# Exploring a nanobody interface with a phage connector protein

The target is a bacterial phage gp6-like head-tail connector protein.

Target sequence: MWPTLSDCKAQCNIDDDNSFDDGVLVTYLFAAKNHIAVTLNRKIVDKTSDIINENDLALDTGAGDSLRLALLLIVGHWYLNRESTSTLTVKEVPMSFNALLQPYRVY

Starting nanobody, numbered sequentially: QVQLVESGGGLVQAGDSLRLSCAASGRTSDIAVVAWFRQAPGKEREFVAAIKWYNGNTYYADSVRGRFTISKDNAKNTVNLRMNSLKSEDTAIYYCAASGDFFLDWDGDPSEYDYWGQGTQVTVSS

Predicted starting complex, target first:
């Protein structure tokens, strides 16, 4: 459903058996999921069978591919920039992240 | 891929203790949650206990709370289930299961787990 820690490591070019940054990557994984849900203003569920409200979005649909990629992009972005302490904001996320989410956003 | 291998099952008497182990190998970065399930003859597979891999939070079915303890040994990539005060109704095949879903709900649904061991038999005689 959502990317695993192994998927995040692959995105960041980290060998799967290298656990040095696991804590940071897990933190980013949780933050990325929350950021996507807030950006979409929708509850995201794993399966279409889990949909309760009309605005819920299921990961087992075509939307799921876009959301999984968006998560990996933002995790990779934060990982690349993890040593920069002074100036990074949410506004500096990749343009492809916003493009992936735009069709699924509820205003 | 994750492989899970259970061990520690056997025949014991009511009131005894037993320790099950689940050894994980392969892509262990795909593990976010490890759980024990059990299946008695003629019954559905039921949730026993779970542990979140990275924060150690534990969850127990009401039927085992206070008697069973789930824990993990990070050095060995193993999850243990210590079963105390065993009863005849604890007789079942015990399965280790794992999910890569960091956001898994604790409702005990077996369909949420992607990796399964082959099971180990626990038999509690009176």
């Amino acid at each position: 459903m959502w990317p695993t820690l192994s998927d995040c490591k692959a995105q960041c070019n980290i060998d799967d058996d290298n656990s040095f940054d696991d804590g940071v990557l897990v933190t980013y994984l949780f933050a990325a999921k929350n950021h996507i849900a807030v950006t979409l203003n929708r509850k995201i569920v794993d399966k279409t069978s889990d949909i309760i409200n009309e605005n819920d979005l299921a990961l087992d649909t075509g939307a799921g591919d876009s959301l999984r990629l968006a998560l990996l992009l933002i995790v990779g972005h934060w990982y690349l920039n993890r040593e920069s302490t002074s100036t990074l904001t949410v506004k500096e996320v990749p343009m492809s992240f916003n493009a992936l989410l735009q069709p699924y956003r509820v205003y | 891929q994750v492989q899970l291998v259970e061990s520690g099952g056997g025949l014991v008497q009511a009131g005894d203790s037993l320790r099950l182990s689940c050894a994980a190998s392969g892509r262990t970065s795909d593990i976010a949650v490890v759980a024990w399930f059990r299946q008695a003859p003629g019954k559905e597979r039921e949730f026993v206990a779970a542990i979140k891999w990275y924060n150690g939070n534990t969850y127990y079915a009401d039927s085992v709370r206070g008697r069973f303890t789930i824990s993990k040994d990070n050095a060995k990539n193993t999850v243990n289930l210590r079963m105390n005060s065993l009863k005849s109704e604890d007789t079942a095949i015990y399965y280790c299961a794992a999910s890569g879903d960091f956001f898994l709900d604790w409702d005990g649904d077996p369909s949420e787990y992607d990796y399964w061991g082959q099971g180990t038999q626990v038999t509690v005689s009176s």

All structures and outcomes here are computed, not measured, so real binding may differ.

## Round 1: T28->K and D101->K

The binder's T28, in CDR1, has no steady contact, while D101, in CDR3, sits near the target's similarly negative D46. What happens with lysine at both?

Result: Predicted binding is weaker. The model cannot place the binder confidently, and neither replacement can be blamed individually.

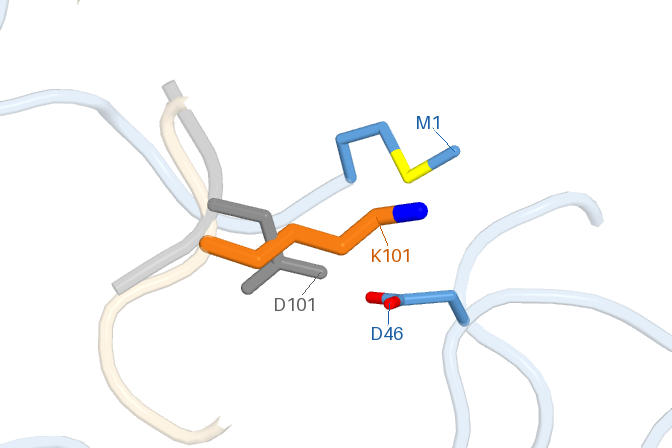
D101->K near target M1 and D46, with the old side chain gray, the new one orange and target residues blue. Only one of the repeated predictions is pictured each time, with dashes for its possible hydrogen bonds; the discussion ignores those that don't recur across predictions.

## Round 2: S29->N

S29, in CDR1, rests against target L5 and S6 and hydrogen-bonds to K9 and the D16 backbone. Can asparagine fill this role?

Result: The calculation disfavors it and finds no reliable pose. Serine's small hydroxyl may fit where a longer amide cannot.

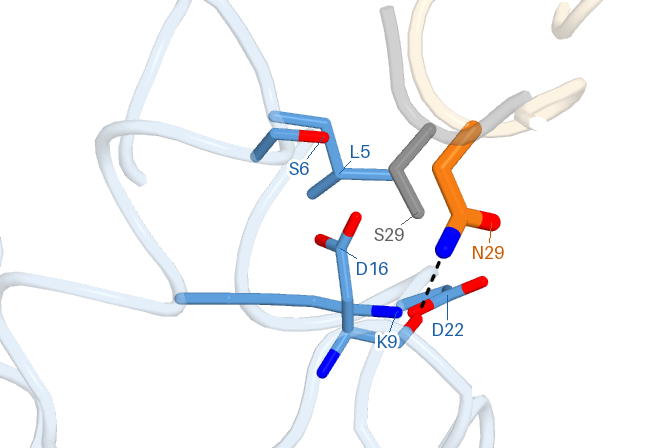
S29->N beside target L5, S6, K9 and D16.

## Round 3: D30->Y

D30, also in CDR1, hydrogen-bonds to target T4 and S6. How does tyrosine fare?

Result: It underperforms in silico, leaving the binding pose uncertain. A bulky ring probably cannot reproduce aspartate's short-range hydrogen bonds.

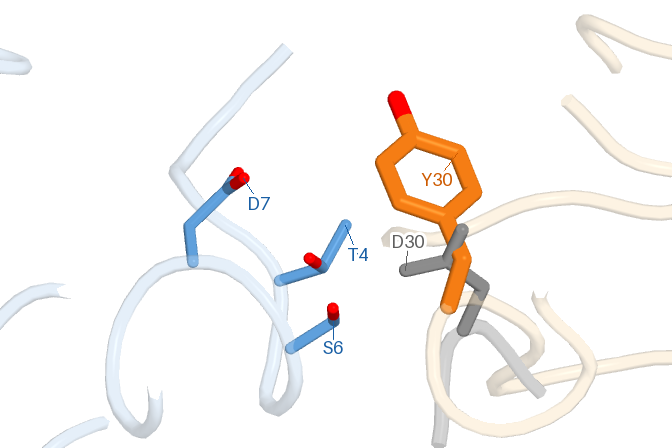
D30->Y beside target T4, S6 and D7.

## Round 4: D101->N

The binder's D101 still faces target D46. What does a neutral side chain of similar shape do?

Result: The modelled interaction gets stronger, and this becomes the current lead. N101 hydrogen-bonds to D46, plausibly turning repulsion into attraction. The binder's E112 also no longer sits near the target's acidic D46 and D50.

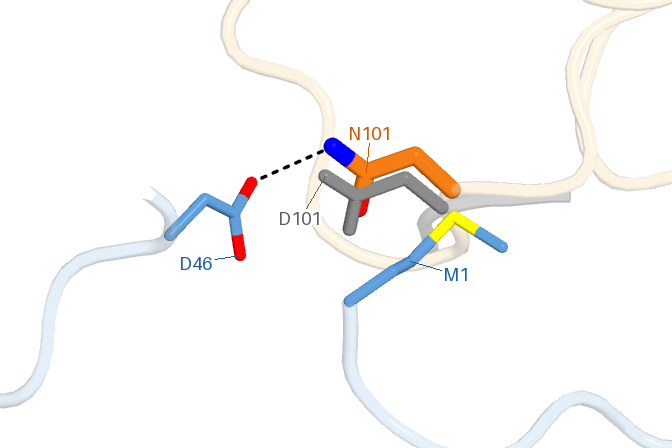
D101->N near target M1 and D46.

## Round 5: F102->V

F102, in CDR3, nestles against target T4, L5, L29 and F30. Is valine enough?

Result: The replacement is computed to be unfavorable. V102 reaches only L29 and F30, and the binder's S29 loses several contacts. Valine seems too small to span this largely hydrophobic helical surface.

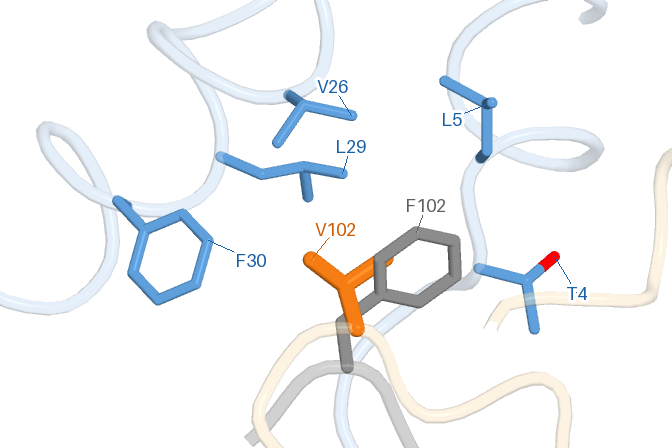
F102->V among target T4, L5, V26, L29 and F30.

## Round 6: Y54->V and N55->G

In CDR2, Y54 leans on target V26 and F30, while N55 has no lasting contact. What follows from shrinking both?

Result: The pair outperforms the current lead in silico and is carried forward. V54 sits against D22 and V26, and G55 makes no steady contact. A compact side chain may fit this helix better, or glycine may ease the turn; their contributions cannot be separated.

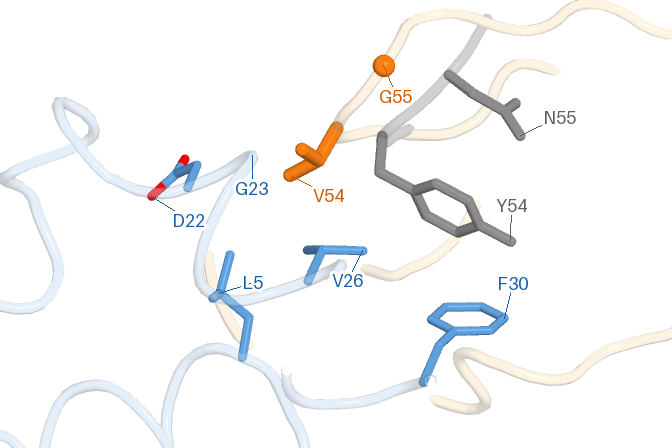
Y54->V and N55->G near target D22, G23, V26 and F30.

## Round 7: G100->K

G100, in CDR3, only grazes target M1 and T4. What does a long, positively charged side chain do here?

Result: Predicted binding is stronger, so K100 joins the current lead. It lies against T4 without forming a salt bridge, suggesting that the gain comes from added packing.

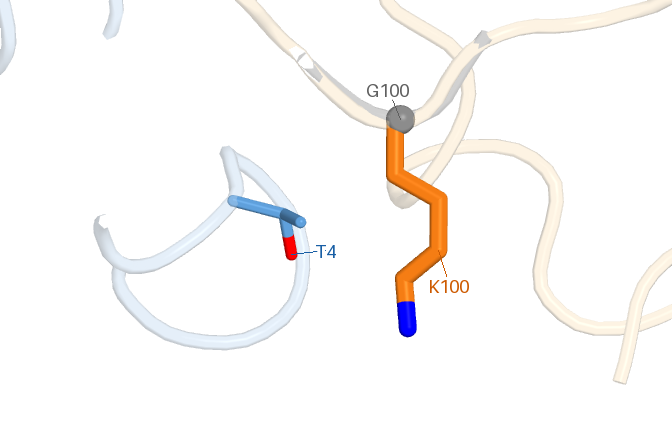
G100->K beside target T4.

## Round 8: F103->T

The ring of F103, in CDR3, contacts target W2, L29, F30 and K33. Can threonine stand in?

Result: The modelled interaction gets weaker. T103 keeps W2 and K33 but loses L29 and F30, so a small polar residue probably leaves this greasy patch uncovered.

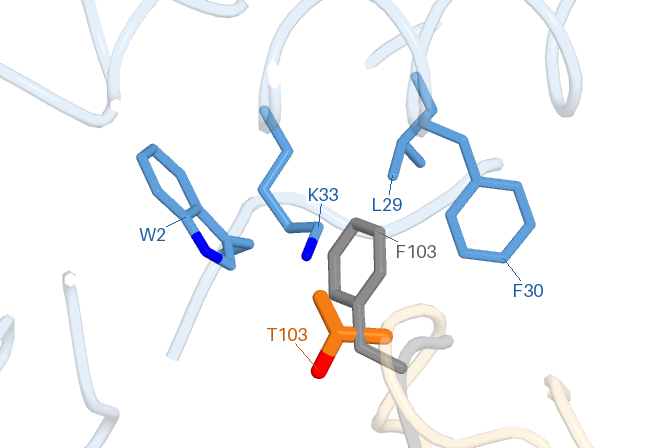
F103->T among target W2, L29, F30 and K33.

## Round 9: T28->N and S29->A

The binder's T28 now bonds to target D16 through its backbone. S29 touches L5, S6 and K9 and hydrogen-bonds to S6, K9 and D16. How do asparagine and alanine compare?

Result: The pair is disfavored by the calculation. N28 only brushes D16, while A29 keeps its L5 and S6 contacts but loses K9 and D16. The missing hydroxyl may matter, though either replacement could contribute.

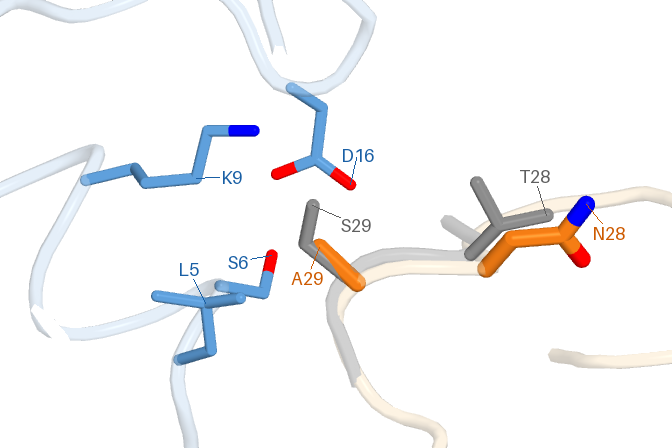
S29->A and T28->N near target L5, S6, K9 and D16.

## Round 10: V54->T

The binder's V54 rests on target D22 and V26. Does swapping one methyl for a hydroxyl matter?

Result: Predicted binding is much weaker. T54 touches the same residues, while in CDR1, T28 loses a bond to D16 and S29 gains one. Burying a hydroxyl against V26 may be costly, but the contacts do not explain so large a drop.

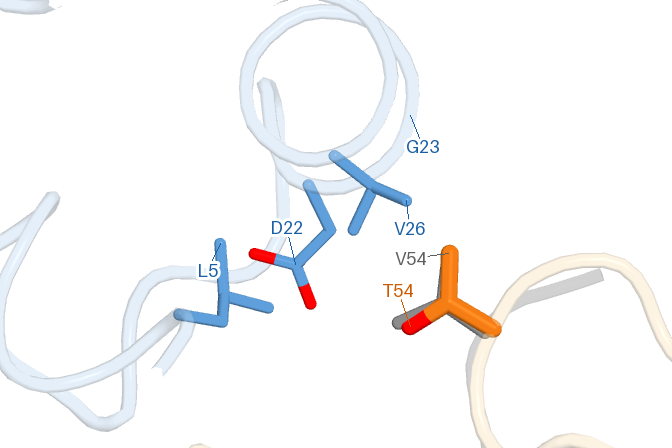
V54->T near target L5, D22, G23 and V26.

## Round 11: R27->S and S29->K

R27, in CDR1, hydrogen-bonds to target S6 and forms a salt bridge with D7. S29 sits among L5, S6, K9 and D16. What if the positive charge moves from position 27 to 29?

Result: This is computed to be strongly unfavorable, and no dependable pose emerges. Lysine could crowd the site and repel K9, but the arginine is removed too.

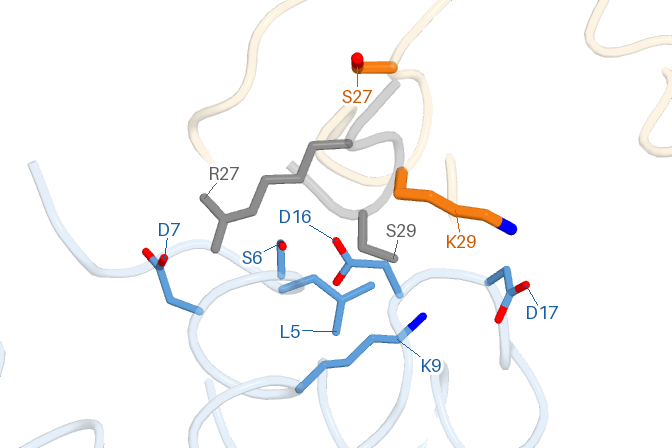
S29->K and R27->S near target S6, D7, K9 and D16.

## Round 12: S29->L

The binder's S29 combines hydrogen bonds with packing against target L5, S6 and K9. Would hydrophobic leucine suit that setting?

Result: It underperforms badly in silico, with the binder's placement unresolved. As with asparagine and lysine, the side chain is probably too large, and it offers no hydrogen bond.

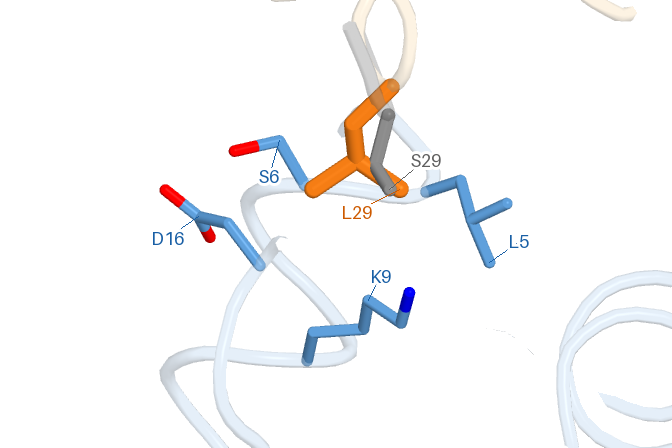
S29->L beside target L5, S6, K9 and D16.

## Round 13: T28->W

The binder's T28 holds target D16 through a backbone hydrogen bond. How does tryptophan behave there?

Result: The modelled interaction gets much weaker. W28 hardly reaches D16, R27 loses its salt bridge to D7, and S29 loses its backbone bond to D16. The large ring may displace CDR1.

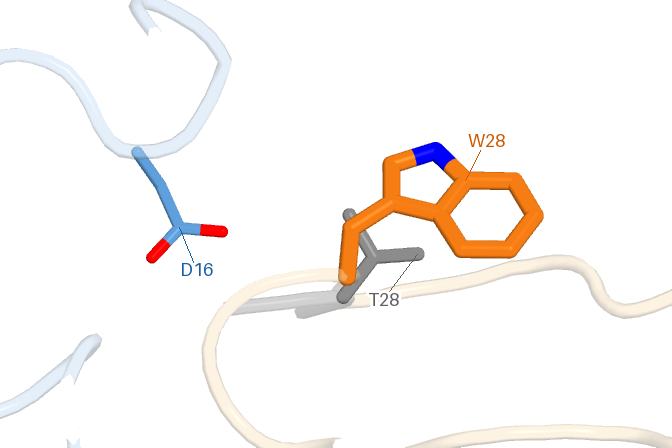
T28->W near target D16.

## Round 14: R27->S

The binder's R27 engages target S6 and D7. What does serine do here, with S29 left in place?

Result: The calculation disfavors it. S27 merely skims D16, and the backbones of T28 and S29 both lose their bonds to that residue. Arginine's reach seems to help position the loop.

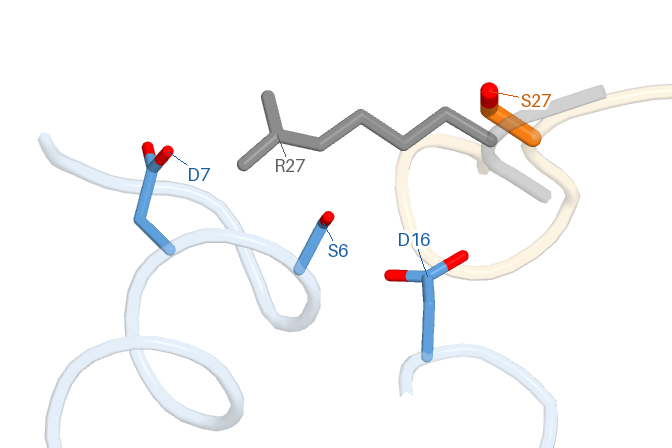
R27->S near target S6, D7 and D16.

## Round 15: F102->L

The binder's F102 now covers target T4, L5 and L29. Can leucine, larger than valine, substitute?

Result: Predicted binding is far weaker. L102 retains only L29, and CDR1 loses contacts with L5, K9 and D16. Together with the valine result, this suggests a need for a broad ring, beyond hydrophobicity alone.

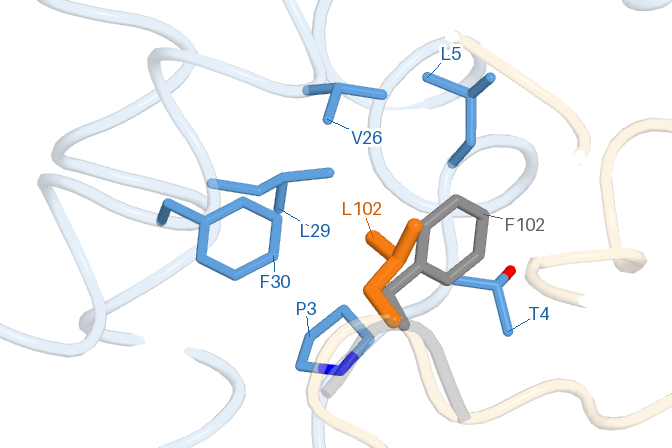
F102->L among target T4, L5, V26, L29 and F30.

## Round 16: R27->K

The binder's R27 touches and hydrogen-bonds to target S6 and pairs with D7. Is lysine equivalent?

Result: The modelled interaction is essentially unchanged, and the current lead keeps arginine. K27 rests on S6 without the hydrogen bond or salt bridge, so length or general positive charge may matter more than those bonds.

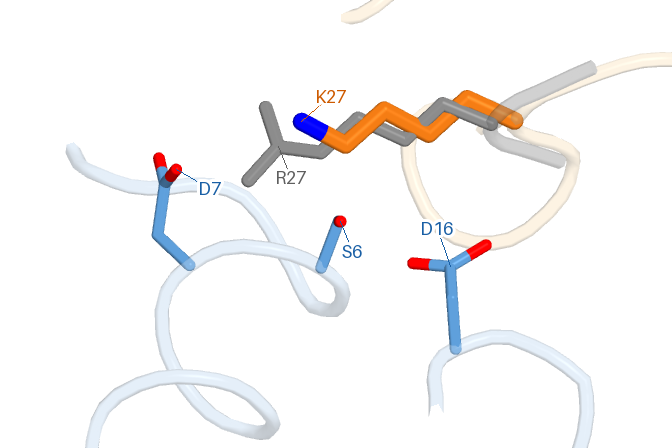
R27->K near target S6, D7 and D16.

## Round 17: G26->L and N101->D

In CDR1, G26 has slight contact with target D16. In CDR3, N101 now rests on M1. What do leucine and a restored aspartate bring?

Result: Predicted binding is about the same, and neither replacement is kept. L26 adds little contact, and D101 again approaches D46. The charge may matter less in this background, or leucine may offset it.

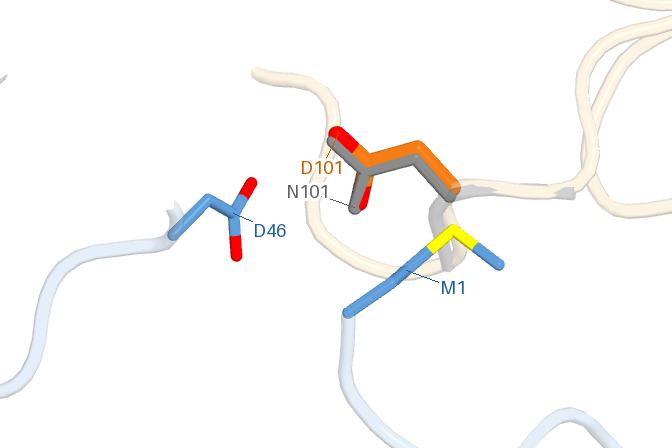
N101->D near target M1 and D46.

## The best design

The design from round 7 is best overall, combining Y54->V, N55->G, G100->K and D101->N. Its interface is confidently modelled, and its predicted binding is much stronger than the starting nanobody's.

Final sequence: QVQLVESGGGLVQAGDSLRLSCAASGRTSDIAVVAWFRQAPGKEREFVAAIKWVGGNTYYADSVRGRFTISKDNAKNTVNLRMNSLKSEDTAIYYCAASKNFFLDWDGDPSEYDYWGQGTQVTVSS

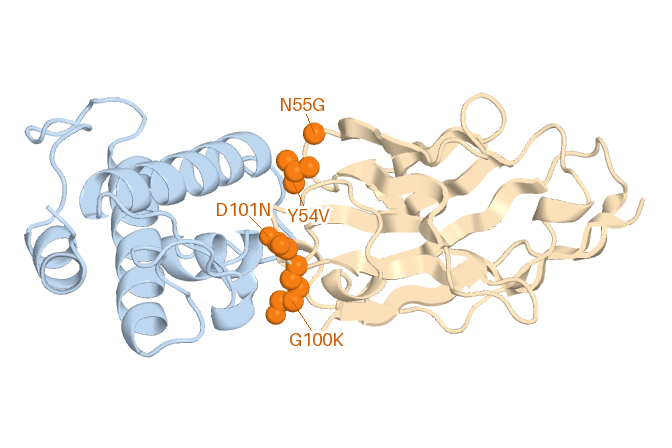
The final complex, with the target pale blue, the binder pale orange and side chains that differ from the start as orange spheres.

## What this target wants

The predictions favor a precisely fitted CDR1 against target T4, L5, S6, D7, K9 and D16. That means a long positive side chain at binder position 27, threonine at 28, and the small hydrogen-bonding residues S29 and D30. Bulky replacements at 28 through 30 are best avoided.

In CDR3, they favor phenylalanine at both 102 and 103, covering the hydrophobic surface around target W2, L5, L29 and F30. Smaller side chains are disfavored at both. K100 adds packing against T4, and neutral asparagine at 101 avoids a like charge near D46, although that benefit may depend on context.

In CDR2, the calculations favor compact, nonpolar V54 against target V26, tested alongside G55. Even the similarly shaped but polar threonine is one to avoid at 54.